# An antibody Fv against a redox-active disulfide protein from Geobacteraceae

A threonine in a surface loop was the most distinctive residue of this site. The starting antibody's heavy chain surrounded it, hydrogen bonding to both its backbone and its hydroxyl. It belonged to a redox-active disulfide protein from Geobacteraceae, of which the sequence used may be one domain.

Target: MKIEVLGTGCVDCITLYENTKKALAESGKQGEVLKVVEISSMLKYGITSLPALVIDGQLTCSGKLLSVAEIKGMI

Starting Fv: VH: QVQLQQSGPELVRPGVSVKISCKGSGYIFRRHGMHWVKQSHAESLEWIGVIFTFIGYTNYNQKFKDKATMTVDISSSTAYLELARLTSEDSAIYYCARPGDTSRGLLYWGQGTLVTVSS VL: DIVMTQTPKFLLVSAGDKVTITCKASQSISNILTWYQQKPGQSPKLLIYYASNRAAGVPDRFTGSGYGTDFTFTISTVQAEDLAVYFCQQSDSLPFTFGGGTKVEIK

The predicted pose of the binder on its target:
């Protein structure tokens, strides 16, 4: 699975990224977590609420800071 | 509960500017971009643009880049749309809207602000 | 800009009829298409996102399908309160663009 964490480097964005890495590791599932920081990428995807979580190309959450447990429930 | 409350209707003469407000409540304002949409008549919706409230970055539909200016005031949780040099073609209902958490579409809409440009 | 061609422009139907509305995108937007309902005097209401997912509280009679360029919105058994203009919208890329709308009237 491919997980993209969209954010511009704010504390919420950094925390979501770290929580997502931990959730994937704790899930035991195979995948990668990518950090997406470029505004041009967000505009290309039409995503305008941050931080955002995109799982296998689908927006699963935006404008929220998810806990590790919440992310594990999505993957 | 997410609410977007817009300023009241405007009746203006051609050539002046108007500034519409949109106050967001019930959510963390800085985390959600604010979109603006023009409705010229019942079957005509046009996307004006978006302002990324967290950084103030704007992206305009090219059609509106010389007409519209989007700004925000984070401290008051309010977004603004300014329309310059109004003509009769600018008479419309203007909506603010923000996306849902998962939808990629615009889930929450203001009530609309009617702008009427008269001779 | 991605052009969204929405048909038909107008439907006059009886309560209980099936309503079918189509949107065609000028290029692939995968499944990143939204359907809105706008009742008289109201703001648009998001009904369907990602082409087929109903928003919370949206009745089962509203469905959507499609992928790529061709999309369909259906009201299986139309009710009097479904009198509205319906719009599709792509949000695959900026600028976001809307279909021309379909006015549904119930006789």
């Amino acid at each position: 699975m491919k997980i993209e964490v969209l954010g511009t480097g704010c504390v919420d964005c950094i925390t979501l990224y770290e929580n997502t890495k931990k959730a994937l590791a704790e899930s035991g599932k195979q995948g990668e977590v990518l950090k997406v920081v470029e505004i041009s990428s967000m505009l290309k995807y039409g995503i305008t609420s941050l931080p955002a979580l995109v799982i296998d190309g689908q927006l699963t959450c935006s404008g929220k800071l998810l806990s590790v447990a919440e992310i594990k429930g999505m993957i | 509960q997410v609410q977007l409350q817009q300023s009241g209707p405007e009746l203006v003469r051609p050539g002046v500017s108007v500034k519409i407000s949109c106050k967001g409540s019930g959510y963390i304002f800085r985390r959600h971009g604010m979109h603006w949409v023009k409705q010229s008549h019942a079957e005509s919706l046009e996307w004006i643009g978006v302002i990324f409230t967290f950084i103030g970055y704007t992206n305009y539909n090219q059609k509106f880049k010389d007409k519209a200016t989007m700004t925000v005031d984070i401290s008051s949780s309010t977004a603004y749309l300014e329309l310059a040099r109004l003509t009769s073609e600018d008479s419309a209902i203007y909506y603010c809207a923000r996306p849902g958490d998962t939808s990629r579409g615009l889930l929450y809409w203001g009530q609309g602000t009617l702008v009427t440009v008269s001779s | 800009d991605i052009v969204m061609t929405q048909t038909p422009k107008f439907l006059l139907v009886s309560a209980g009829d099936k309503v079918t509305i189509t949107c065609k995108a000028s290029q692939s937007i995968s499944n990143i298409l939204t359907w809105y309902q706008q009742k008289p005097g109201q703001s648009p209401k998001l009904l369907i996102y990602y082409a087929s997912n109903r928003a919370a509280g949206v009745p089962d009679r509203f469905t959507g399908s499609g992928y790529g360029t061709d999309f369909t919105f259906t009201i299986s058994t139309v009710q009097a309160e479904d009198l509205a203009v319906y719009f599709c919208q792509q949000s695959d890329s900026l600028p976001f663009t809307f279909g021309g709308g379909t006015k549904v009237e119930i006789k």

All structures and outcomes here were computed, and none was checked by experiment. Numbering is sequential along each chain, not by an antibody scheme. Antibody residues are marked heavy or light, and unmarked residues, such as that threonine, T48, are the target's. Each mutant was made from, and compared with, the best design so far, called the incumbent.

## The S62 strand and the helical face at I39 and L43

When D to K at heavy position 101 was introduced, what we saw was steady predicted binding. This CDR-H3 residue held S62 through its backbone, which lysine could do equally well. The new side chain reached K64, while heavy T102 lost contact with T60.

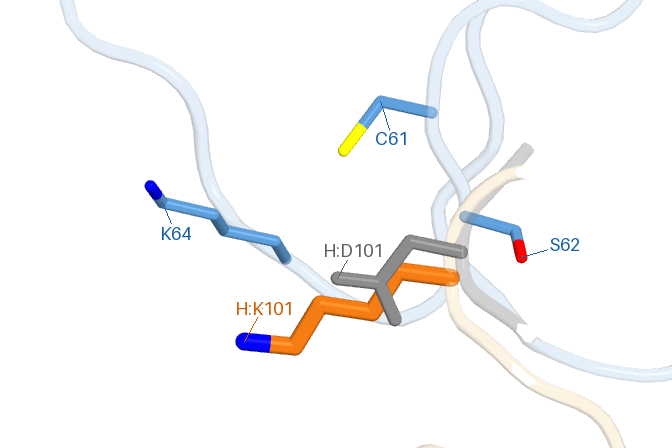
D to K at heavy position 101 beside C61, S62 and K64, with the old side chain gray, the new one orange and target residues blue. Here and below, any dashes link polar atoms that lie close in one sampled model; a bond that most other predictions lack is treated as absent in the text.

Under I to R at heavy position 55 and R to L at heavy position 104, the modelled interaction was undisturbed. The new arginine left I39 and only grazed T8. The leucine gave up a hydrogen bond to the Y45 backbone but lay against I47 as well as L59, perhaps an even trade of polar for nonpolar contact.

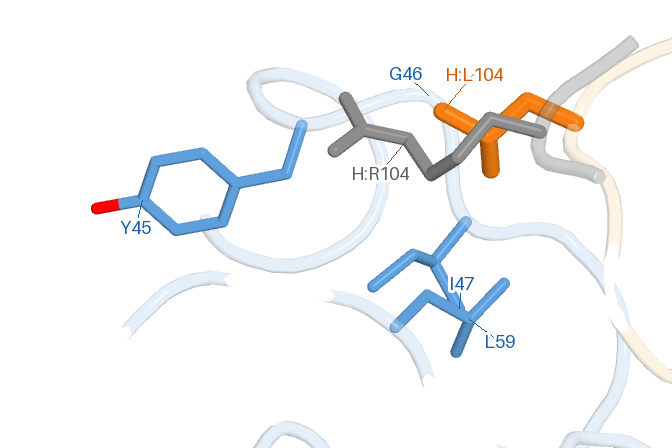
R to L at heavy position 104, with Y45, G46, I47 and L59.

Given F to I at heavy position 54, the mutant was expected to equal the incumbent in binding. This CDR-H2 ring had only brushed T8, so little was lost when isoleucine found no lasting contact.

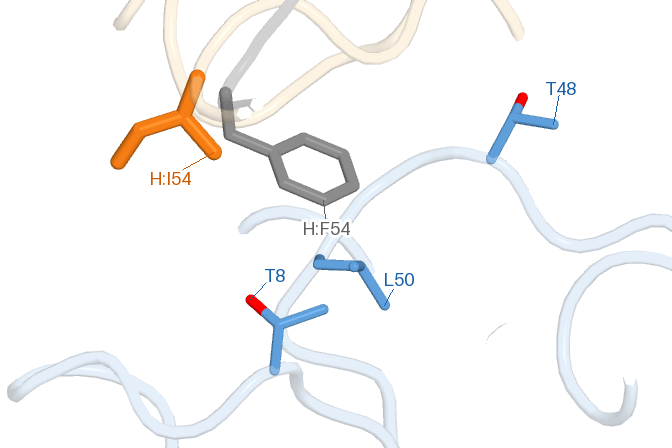
F to I at heavy position 54, with T8, T48 and L50.

With I to P at heavy position 55 and S to E at light position 91, predicted affinity held. Proline let go of I39, and the glutamate stayed marginal, near G46. Heavy Y57 also lost L43 and heavy R104 lost L59, at no evident cost.

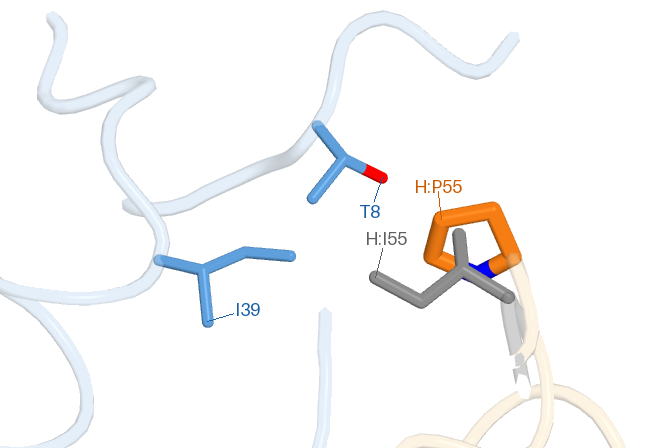
I to P at heavy position 55, with T8 and I39.

Introducing N to M at heavy position 59 left computed binding steady. Asparagine had rested against L43 and methionine did not, suggesting that this contact mattered little.

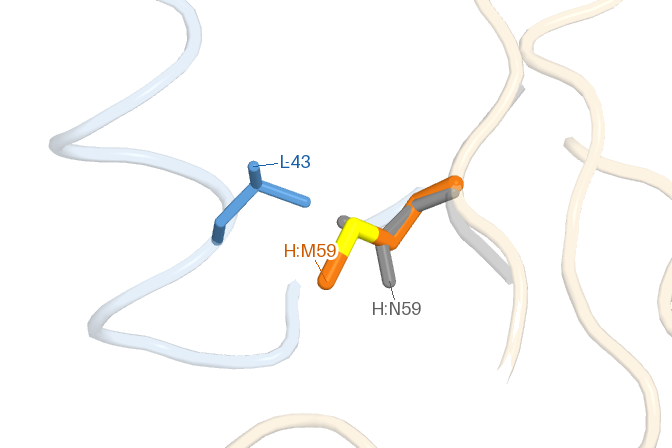
N to M at heavy position 59, with L43.

Due to F to G at heavy position 52 and S to G at light position 91, the predicted interaction was undermined. The CDR-H2 ring had spanned L43 and T48, and glycine touched neither. Heavy N59 and heavy R104 lost nonpolar contacts too. Light 91 remained marginal, so the missing ring was the likelier cause, though it was not tested alone.

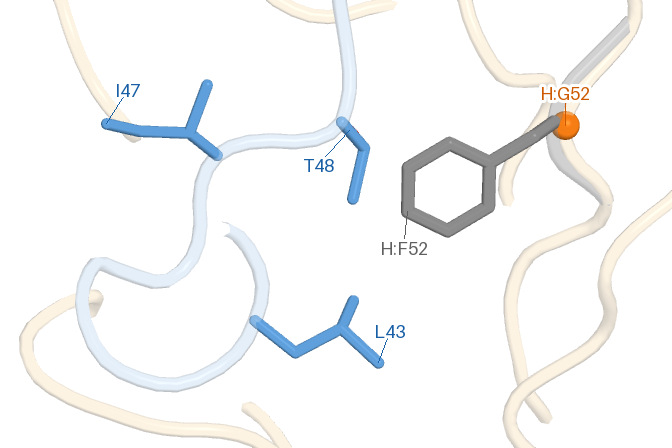
F to G at heavy position 52, with L43, I47 and T48.

Given D to S at heavy position 101, the mutant was expected to surpass the incumbent, and it took over that role. Serine kept the backbone bonds to S62 and added one from its hydroxyl to the S62 backbone. Like lysine, it touched K64 while heavy T102 lost T60. Since lysine had been neutral, the hydroxyl bond explained the gain better than removal of the negative charge did.

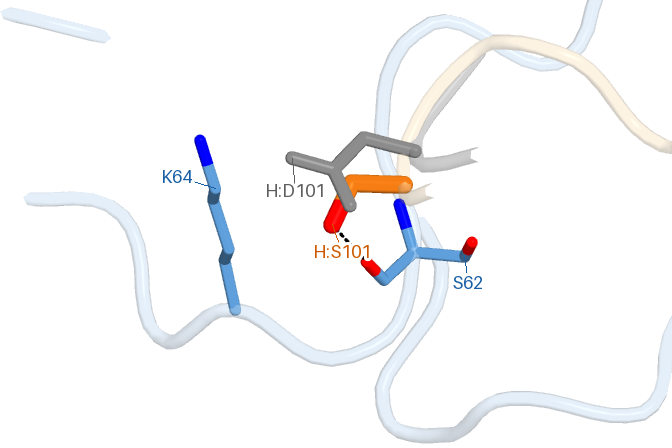
D to S at heavy position 101, with S62 and K64.

## The Y45 to L50 loop and its neighbours

As a result of R to N at heavy position 104 and Y to W at light position 50, predicted affinity increased, and both were carried forward. Asparagine left L59, settled against G46 and bonded to the backbones of both Y45 and G46. In CDR-L2, tryptophan rested on L59, which the incumbent's tyrosine had only skimmed. The pair seemed to divide the arginine's polar and nonpolar jobs, though neither could be credited alone. Heavy S101 lost the bond from its backbone to the S62 side chain.

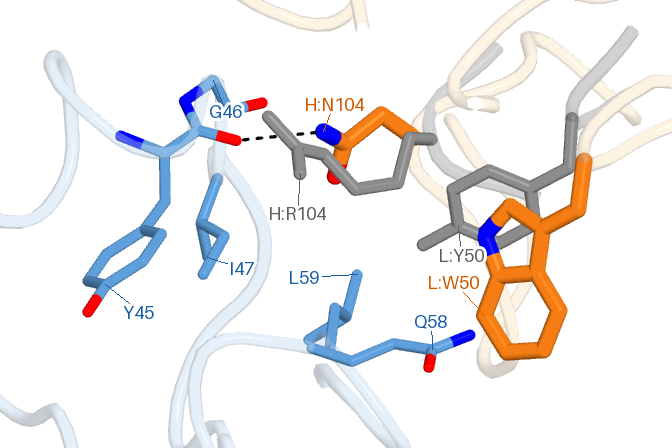
R to N at heavy position 104 and Y to W at light position 50, with Y45, G46, I47, Q58 and L59.

When G to Y at heavy position 33 and P to L at heavy position 99 were introduced, modelled binding became far looser, and the antibody could not be placed reliably. The CDR-H1 glycine had bonded backbone to backbone with T48, and the proline had lain just beside T48 and S49. Larger side chains probably left no room for the target's loop.

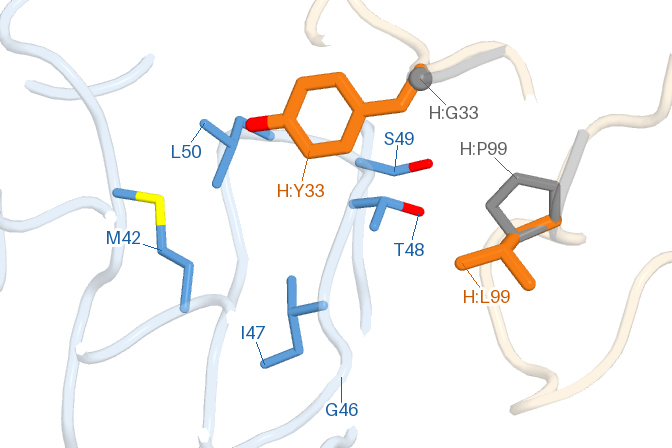
G to Y at heavy position 33 and P to L at heavy position 99, laid onto the earlier design's pose, with M42 and G46 through L50.

Under T to N at heavy position 102, the predicted interaction was undisturbed. Both small polar residues made only glancing contact with L59 and T60.

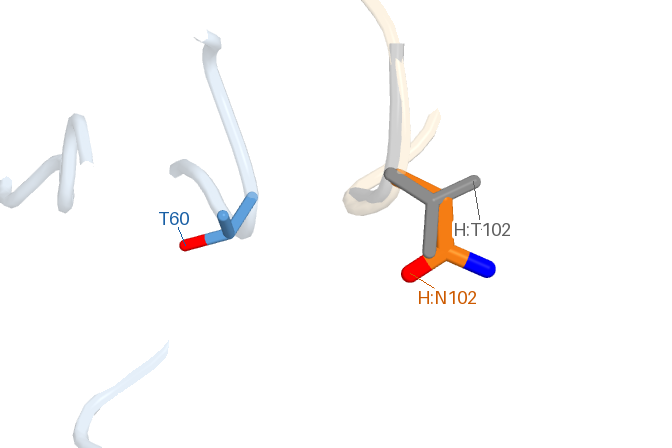
T to N at heavy position 102, with T60.

Given H to Y at heavy position 35 and S to L at heavy position 103, the mutant was expected to fall far short of the incumbent. Tyrosine touched and bonded to T48 as histidine had, and heavy 103 stayed at the fringe of L59. Heavy N104 lost its bond to G46, and heavy I55 lost a contact it had by then made with T8. Crowding was possible, but the contacts did not explain so large a drop.

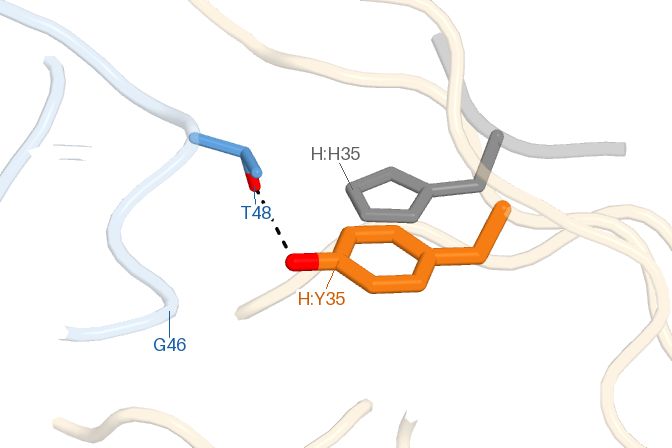
H to Y at heavy position 35, with G46 and T48.

As a result of R to L at heavy position 31 and H to Y at heavy position 32, computed affinity decreased sharply, and no trustworthy complex emerged. The arginine had formed a salt bridge with D12 and a backbone bond with L50. The histidine had bonded to S49 and the G63 backbone. Leucine could not pair with a carboxylate and tyrosine may have been too long, so either could have been responsible.

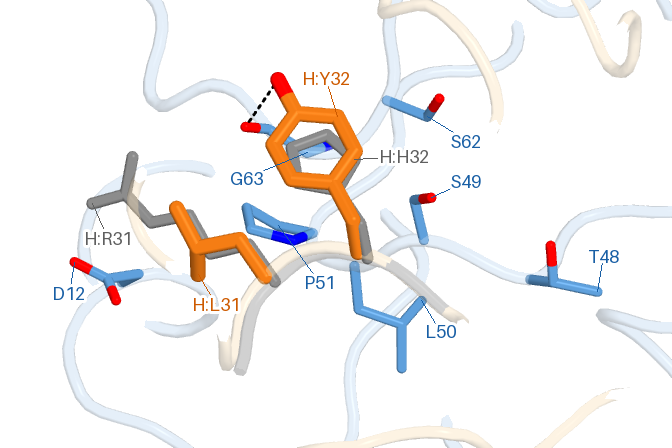
R to L at heavy position 31 and H to Y at heavy position 32, with D12, T48 through P51, S62 and G63.

## CDR-H2 and the light-chain rim

Introducing F to Y at heavy position 52 and D to S at light position 92 gave tighter predicted binding, and this mutant became the incumbent. Tyrosine kept the phenylalanine's contacts with L43, T48 and L50, extended them to I39, M42 and I47, and bonded to the I47 backbone. Heavy I55 lost I39. A ring tipped with a hydroxyl seemed to suit a nonpolar patch containing an accessible peptide group. Light 92 still only skirted K44 to G46, but losing its charge may also have contributed.

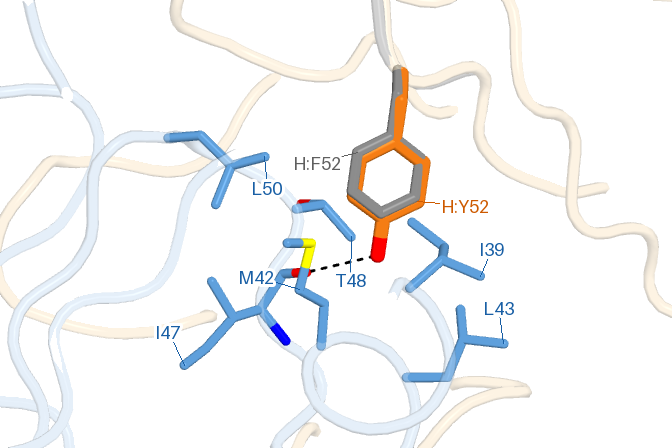
F to Y at heavy position 52, with I39, M42, L43, I47, T48 and L50.

Due to Y to T at heavy position 57 and S to Y at heavy position 101, the modelled interaction was severely undermined. Threonine did not reach I39 or L43, which the ring had covered. The new tyrosine touched G63 and K64 and kept the backbone pairing with S62, but lacked serine's hydroxyl bond. Heavy Y52 also lost I39, M42 and its bond to I47.

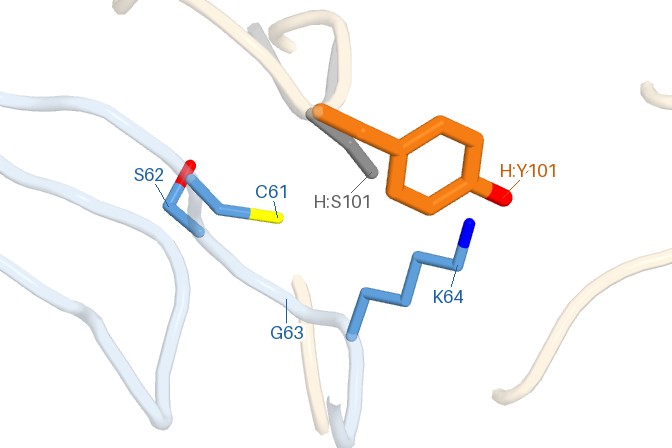
S to Y at heavy position 101, with C61, S62, G63 and K64.

Given I to T at heavy position 28 and F to M at heavy position 54, the mutant was expected to match the incumbent. Heavy 28 made no lasting contact either way. Heavy F54 by now rested on C10, and the similarly nonpolar methionine did the same.

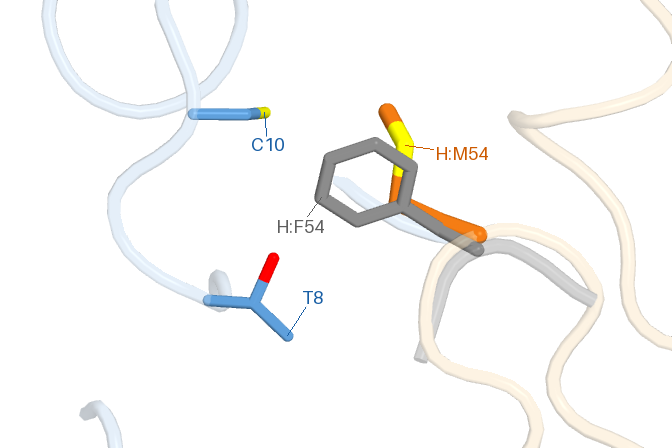
F to M at heavy position 54, with T8 and C10.

As a result of Y to A at heavy position 57 and S to T at light position 92, predicted affinity fell steeply. Alanine abandoned I39 and L43, while light 92 stayed peripheral. Heavy I55 lost T8, and heavy Y52 again lost I39 and M42. Both mutants lacking heavy Y57 thus suggested that it helped seat heavy Y52, though each carried a second mutation.

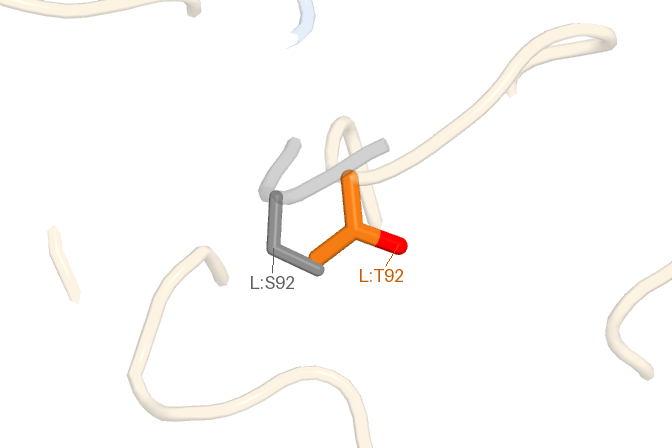
S to T at light position 92, with no target residue close enough to be drawn.

When F to P at heavy position 54 and S to K at light position 93 were introduced, what we saw was much looser predicted binding. Proline lost C10, and heavy Y52 lost M42, L43 and its bond to I47. Isoleucine had earlier been tolerated without any contact, so a distorted CDR-H2 was a likelier explanation than the lost C10 contact. The lysine, which just reached K44, may also have been repelled by it.

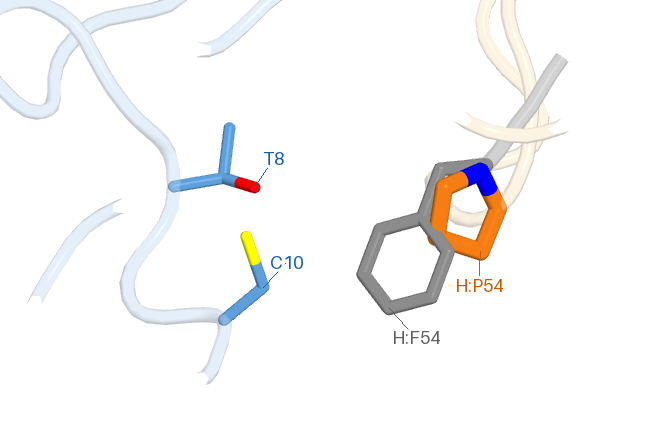
F to P at heavy position 54, with T8 and C10.

Due to I to F at heavy position 55 and S to D at light position 92, the computed interaction was undermined. Phenylalanine kept T8 and gained I39 and L50, but heavy Y52 lost I39 and M42, as if the rings competed for space. The restored aspartate remained marginal, and its share of the loss could not be separated.

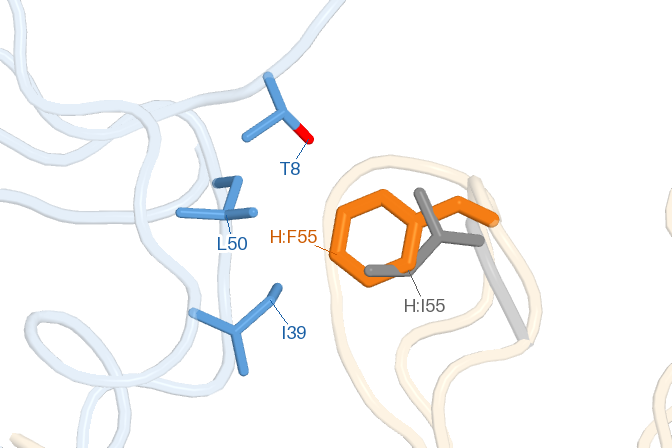
I to F at heavy position 55, with T8, I39 and L50.

## What the site wanted

The best design carried heavy Y52, S101 and N104 with light W50 and S92. It was predicted to bind far better than the starting Fv, through a confidently modelled interface.

Best design: VH: QVQLQQSGPELVRPGVSVKISCKGSGYIFRRHGMHWVKQSHAESLEWIGVIYTFIGYTNYNQKFKDKATMTVDISSSTAYLELARLTSEDSAIYYCARPGSTSNGLLYWGQGTLVTVSS VL: DIVMTQTPKFLLVSAGDKVTITCKASQSISNILTWYQQKPGQSPKLLIYWASNRAAGVPDRFTGSGYGTDFTFTISTVQAEDLAVYFCQQSSSLPFTFGGGTKVEIK

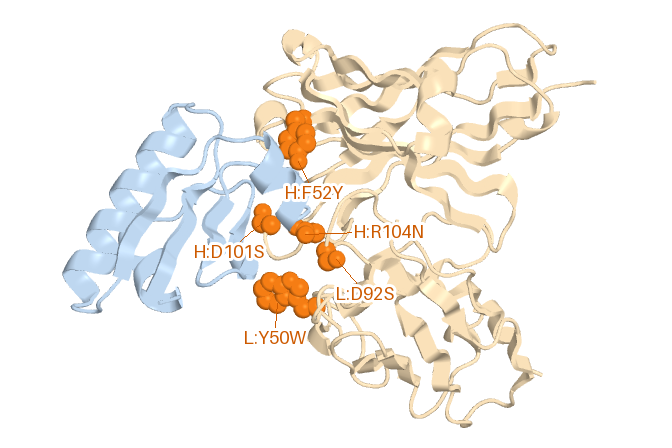
The whole final complex, with the target pale blue, the antibody pale orange and side chains that differ from the start as orange spheres.

The predictions favored hydrogen bonds to the target's exposed backbone: serine at heavy 101 for S62, asparagine at heavy 104 for Y45 and G46, and tyrosine at heavy 52 for I47. They favored aromatic cover on the nonpolar patches, with heavy Y52 and Y57 over I39 and L43, and light W50 over L59. They also favored keeping CDR-H1 as it began, with heavy R30 and R31 facing D12, heavy H32 at S49, and heavy G33 and H35 at T48.

Heavy positions 28, 59 and 102 tolerated the changes tried, and heavy 54 accepted isoleucine or methionine. On evidence from paired mutations, the things to avoid were added bulk around T48 and S49 or at heavy 101, small residues at heavy 52 or 57, proline at heavy 54, and a ring at heavy 55 beside heavy Y52.